The target, a DUF4864 domain-containing protein from Chthoniobacter: MKTRALLVLMLLVSSVTWSWGADDLKPSDVRIKDALRAVVDAQLNAFRRDDYAGAYVFSDTEFRHQCPLDRFERMVRIGYPAIAHSTSARCGLAFDNGDEATVNVRVFSDGREPVDYQYTLRRDGEIWRITGVTLLKDQTTEV

The starting design, a 73-residue minibinder: SNLDKDMKKELKDLIKLVKKEAKKGKLSYSALAKAVFQLYNKLWPKVKDPKDDEEIAEKLKEAIKIFEEIKNQ

The site centered on the target's strands, where polar Arg90, Asn104, Arg106, Asp116 and Gln118 lay alongside hydrophobic Phe95 and a loop carrying Gly92 and Leu93. The binder met this surface with its second and third helices and also touched the target's N-terminal stretch. All structures and binding outcomes here were computed predictions, not measurements. Each step altered the best design so far, called the template.

## Step 1: Y40H and K48E

Binder Tyr40, in helix 2, rested on target Leu93 and Phe95 and hydrogen-bonded to the Leu93 backbone. Binder loop residue Lys48 grazed target Arg90 and Arg106. With both swapped, predicted affinity fell.

The histidine bonded to target Asn104 instead and lost Phe95. The glutamate made a backbone hydrogen bond to target Arg90 but sat near Glu113. Lost tyrosine contacts or charge repulsion could have been responsible.

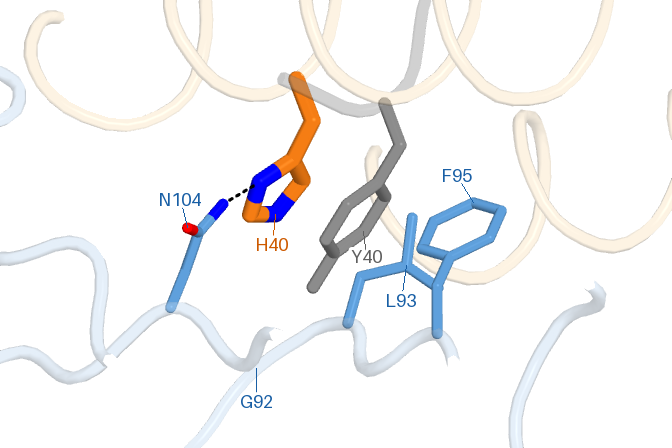
Y40H, with the old side chain gray, the new one orange, and target Gly92, Leu93, Phe95 and Asn104 blue. Each close-up shows one of several predicted models, with close polar atoms joined by dashes; the text follows the consensus of the predictions, so the two can differ.

## Step 2: Q38P and K61R

The binder's Gln38 (helix 2) and Lys61 (helix 3) brushed target Met10 and Leu93, respectively. The variant was predicted to bind more weakly. Neither new residue held a contact, and the binder shifted, perhaps because proline disrupts helical hydrogen bonding.

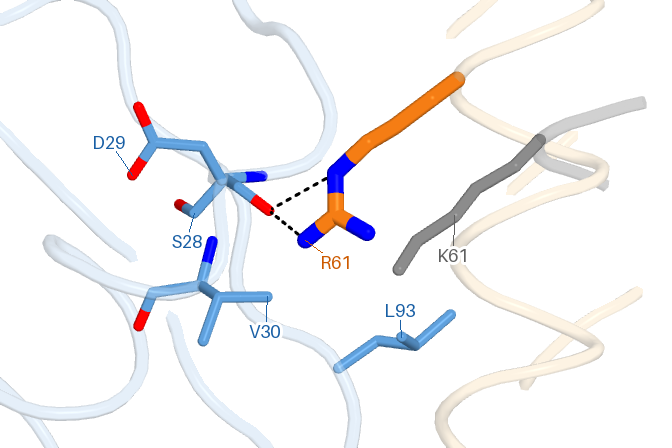
K61R near target Ser28, Asp29, Val30 and Leu93.

## Step 3: K34Y and K61E

Binder Lys34, in helix 2, leaned on target Ala22, while binder Lys61 skimmed target Leu93. Predicted affinity dropped sharply. The binder could not be placed reliably, so no contacts explained the loss.

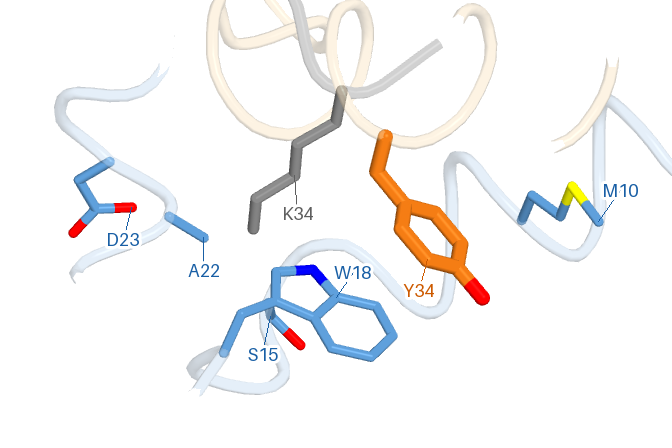
K34Y with target Met10, Trp18 and Ala22.

## Step 4: D13Y and S30Y

Binder Asp13, in helix 1, just reached target Arg4, and binder Ser30, in helix 2, had no stable partner. These swaps were expected to hurt.

Tyr13 grazed target Ala5 and Tyr30 lay against target Asp23. The binder moved, possibly to accommodate the bulkier rings.

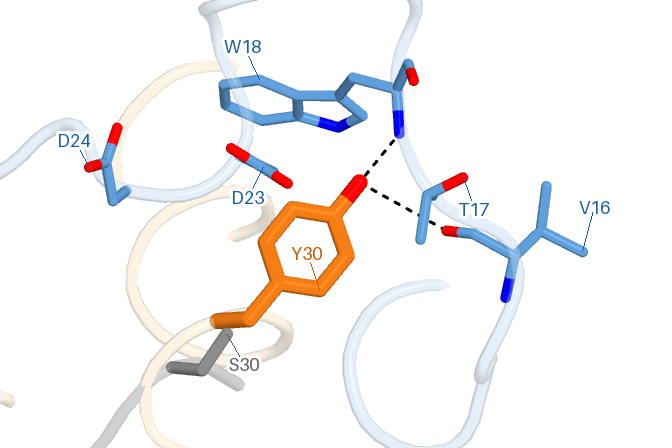
S30Y beside target Trp18, Asp23 and Asp24.

## Step 5: S30L and Q38S

Both binder positions were lightly engaged at most: Ser30 was free, and Gln38 brushed target Met10. Predicted binding weakened.

Leu30 met target Asp24, Ser38 made no lasting contact, and the binder shifted. As in step 4, a larger, greasier residue at position 30 faced an aspartate, plausibly a poor match.

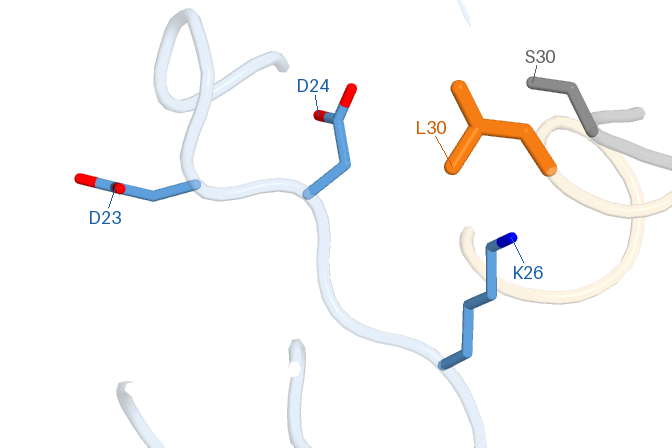
S30L with target Asp23, Asp24 and Lys26.

## Step 6: K34Y and F37W

On binder helix 2, Lys34 touched target Ala22, and Phe37 nestled against target Leu25, Phe95 and Thr102. Predicted affinity stayed about level, and the template was kept.

Tyr34 reached target Met10, Val16 and Trp18, while Trp37 met target Trp18, Trp20, Phe95 and Gln118. Binder Tyr40 lost its hold on Phe95, so the larger rings may simply have traded one set of contacts for another.

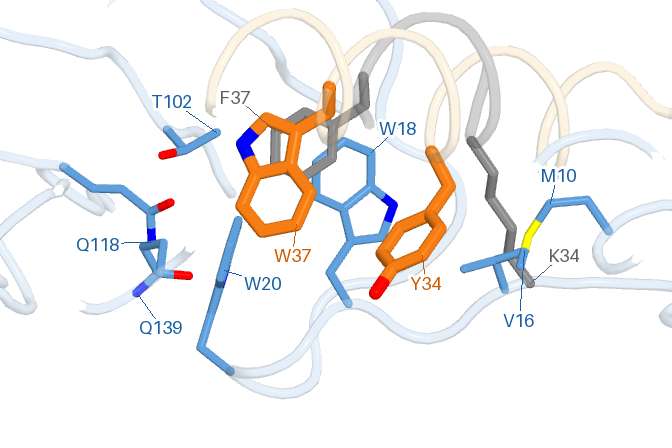
F37W and K34Y among target Met10, Val16, Trp18, Trp20 and Gln118.

## Step 7: K34Y and P50Y

Binder Lys34 sat against target Ala22, and Pro50, early in binder helix 3, against target Arg90. This pair was predicted to bind more weakly. No dependable arrangement emerged, leaving the cause open.

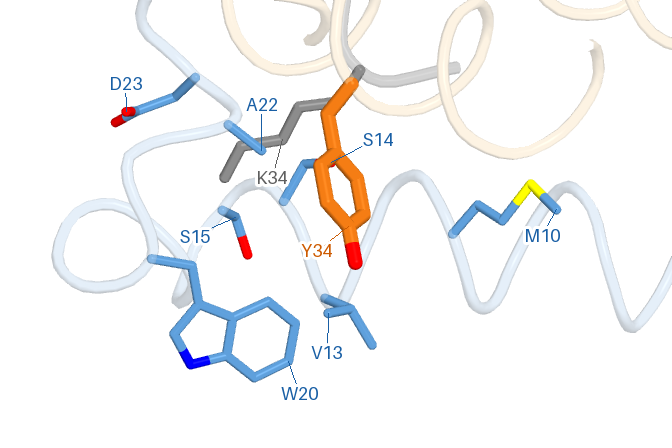
K34Y near target Met10, Trp20 and Ala22.

## Step 8: L17R and Y40F

Leu17, in binder helix 1, touched target Val8. Binder Tyr40 bonded to the target's Leu93 backbone and covered Leu93 and Phe95. The swaps were expected to hurt badly.

The complex was too uncertain to read. Phenylalanine lacks tyrosine's hydrogen-bonding hydroxyl, and arginine brings charge to a hydrophobic contact, so either could have mattered.

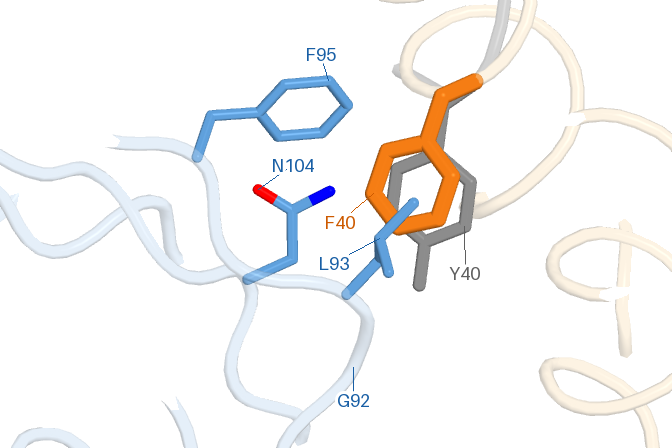
Y40F laid onto the template's pose, with target Gly92, Leu93, Phe95 and Asn104.

## Step 9: D53Q and A57V

In binder helix 3, Asp53 formed a salt bridge with target Arg90, and Ala57 fitted against target Leu93. Predicted affinity fell steeply.

There was no trustworthy placement to inspect. Neutral glutamine cannot keep a salt bridge, however, and branched valine may have crowded a spot that suited alanine.

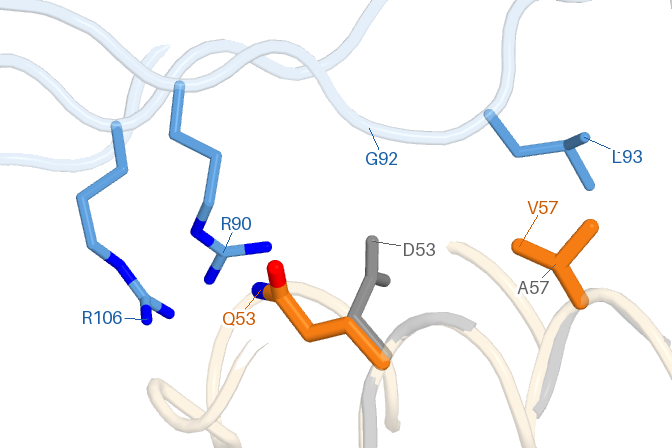
D53Q and A57V laid onto the template's pose, with target Arg90, Gly92, Leu93 and Arg106.

## Step 10: S30L and W44Y

Binder Ser30 had no regular partner. Trp44, in binder helix 2, spread across target Gly92, Asn104, Val105, Arg106, Asp116 and Leu136, its backbone bonding to Arg106. Weaker binding was predicted.

The variant's position was unresolved. Tyrosine's smaller ring may have covered the strands less well, though S30L had also featured in an earlier loss.

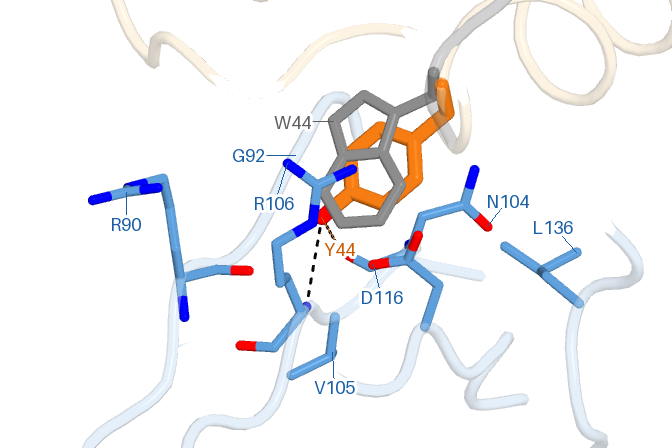
W44Y with target Gly92, Asn104, Arg106 and Asp116.

## Step 11: L39M and P45E

In binder helix 2, Leu39 made no steady contact, and Pro45 skimmed target Arg106, Asp116 and Leu136. Predicted binding hardly changed, so neither swap was kept.

Met39 stayed unengaged, and Glu45 approached target Glu142. That repulsion may have offset gains elsewhere, including a hydrogen bond from binder Trp44 to target Asp116.

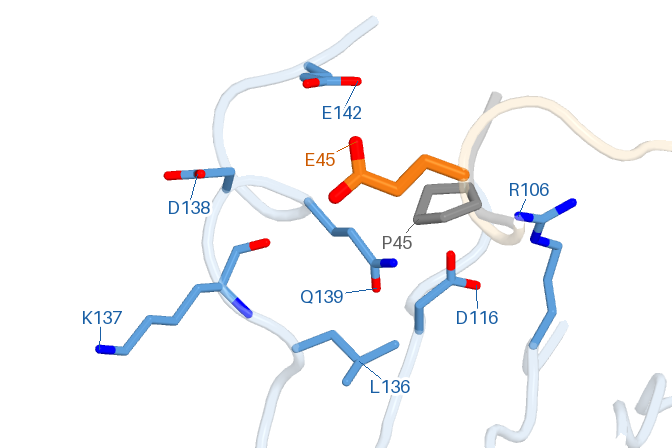
P45E near target Arg106, Asp116, Leu136 and Glu142.

## Step 12: W44M and I64L

Binder Trp44 covered the target's strands around Asn104, while Ile64, in binder helix 3, touched target Pro27. The pair lowered predicted affinity. No clear binding mode appeared, but flexible methionine was probably a poor substitute for a broad, flat ring.

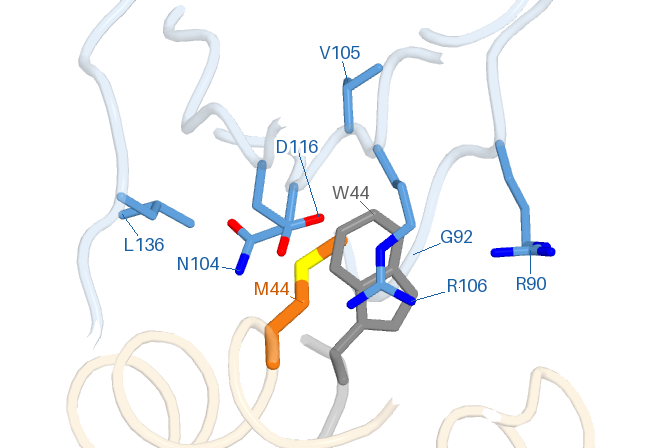
W44M with target Asn104, Val105, Arg106 and Asp116.

## Step 13: Y40K and W44Y

This step changed two binder aromatics, Tyr40 over target Leu93 and Phe95, and Trp44 over the neighboring strands. It was expected to hurt.

Lys40 still touched both target residues but bonded to Asn104 instead of the Leu93 backbone. Tyr44 kept target Asn104, Arg106 and Asp116 and added a bond to the Arg106 backbone, yet lost Gly92, Val105 and Leu136 as the binder shifted. The new bonds apparently did not repay the lost packing.

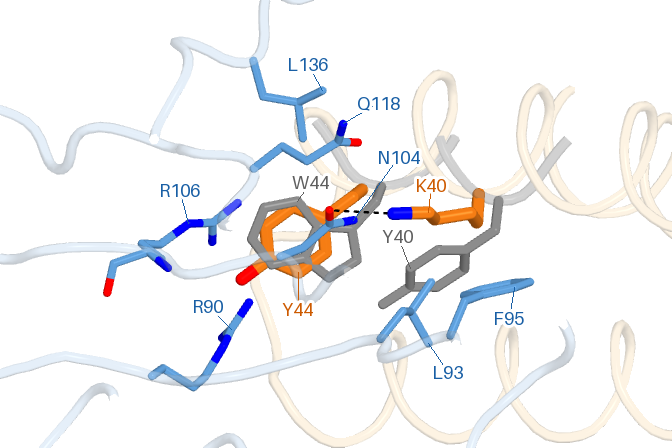
W44Y and Y40K with target Leu93, Phe95, Asn104 and Arg106.

## Step 14: E10T and W44K

Glu10, in binder helix 1, lightly touched target Thr3 and Leu7, and binder Trp44 lay across the target's strands. The variant was predicted to bind far more weakly. Its placement was uncertain, though a lysine here would lack the ring's surface and might repel target Arg90 and Arg106.

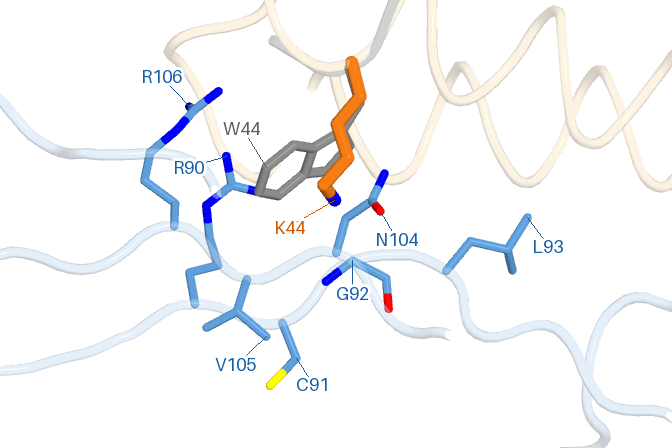
W44K laid onto the template's pose, with target Arg90, Gly92, Asn104 and Arg106.

## Step 15: Q38S and E54D

Binder Gln38 grazed target Met10, and Glu54, in binder helix 3, had no consistent contact. Predicted affinity rose, and both swaps entered the template.

Neither shorter side chain held the target, and binder Phe37 lost target Thr102, so the contacts did not explain the gain. Q38S had also been part of a losing pair in step 5, and neither swap could be credited alone.

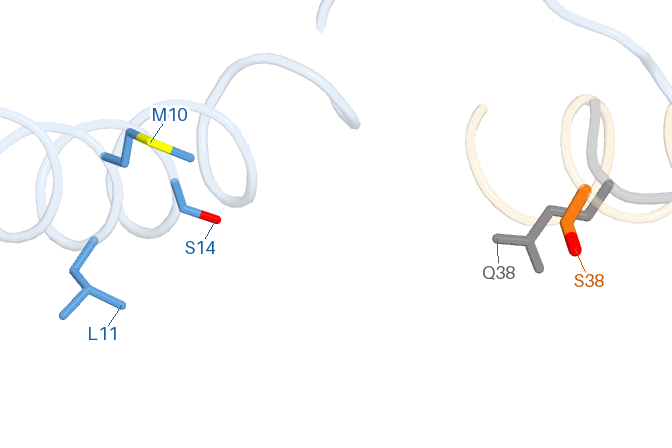
Q38S near target Met10, Leu11 and Ser14.

## Step 16: A33I and P50D

In the new template, Ala33 on helix 2 just reached target Leu25, and Pro50 rested on target Arg90. These swaps were expected to hurt and were dropped.

Ile33 pressed against target Leu25, while Asp50 only brushed target Arg90 and Cys91. The binder shifted, its Asp53 gaining a salt bridge to target Lys33. The added contacts left the decline unexplained.

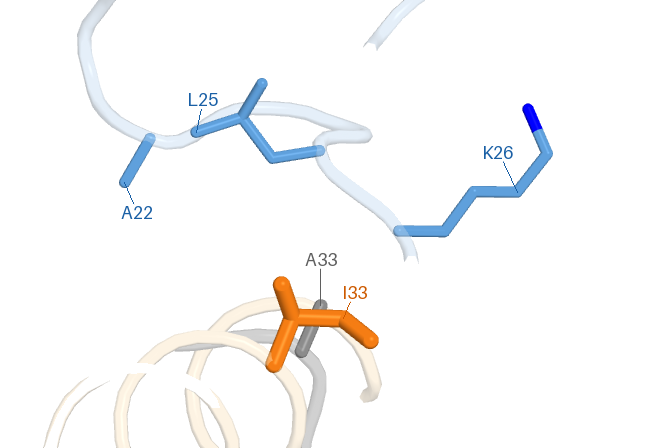
A33I with target Ala22, Leu25 and Lys26.

## Step 17: A35L and P50D

Binder Ala35, in helix 2, had originally touched target Leu11 but had no firm contact in this template. Binder Pro50 still lay on target Arg90. The variant was predicted to bind far more tightly and became the template.

Leu35 settled against Leu7 and Leu11 on a target helix, and Asp50 formed a salt bridge with target Arg37. The binder repositioned, bringing its Tyr29 onto target Trp18 and its Ala33 onto target Trp20 and Asp24. Hydrophobic burial and charge pairing plausibly worked together, although step 16 showed that P50D did not guarantee a gain.

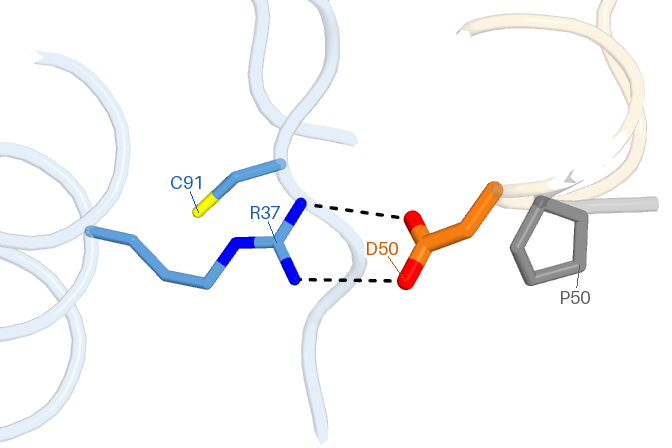
P50D with target Arg37 and Cys91, the old binder laid onto the new pose.

## What the predictions favored

The best design carried A35L, Q38S, P50D and E54D. Its interface was modelled with confidence, and its predicted affinity was far above that of the start.

Its sequence: SNLDKDMKKELKDLIKLVKKEAKKGKLSYSALAKLVFSLYNKLWPKVKDDKDDDEIAEKLKEAIKIFEEIKNQ

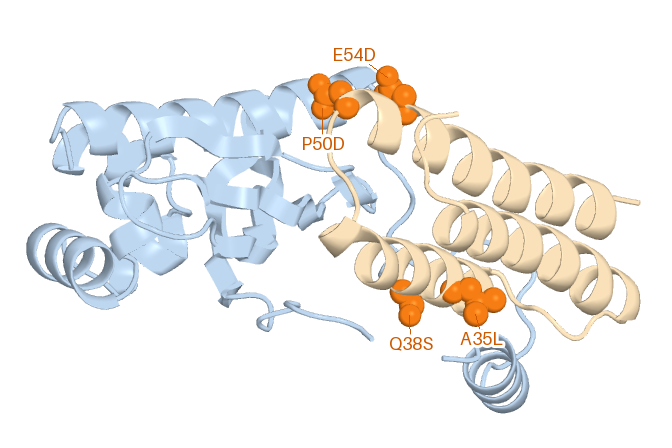
The final complex, with the target pale blue, the binder pale orange and the changed side chains as orange spheres.

The predictions favored an aromatic core on binder helix 2: Trp44 across the target's strands, Tyr40 supplying both a ring and a hydrogen bond at target Leu93, and an aromatic residue at 37 against target Phe95. Every pair that replaced Trp44 or Tyr40 lowered predicted affinity. Binder Asn41 kept its bond to target Asn104, while its bond to Gln118 appeared dispensable.

Around that core, the preferred binder offered acidic Asp53 and Asp50 to target Arg90 and Arg37, respectively, small Ala57 to target Leu93, and hydrophobic Leu35 to target Leu7 and Leu11. Because swaps came in pairs, these individual roles remained inferences. On the binder, the predictions argued against bulky residues at 30, proline at 38, neutralizing Asp53 while enlarging Ala57, and, most consistently, giving up Tyr40 or Trp44.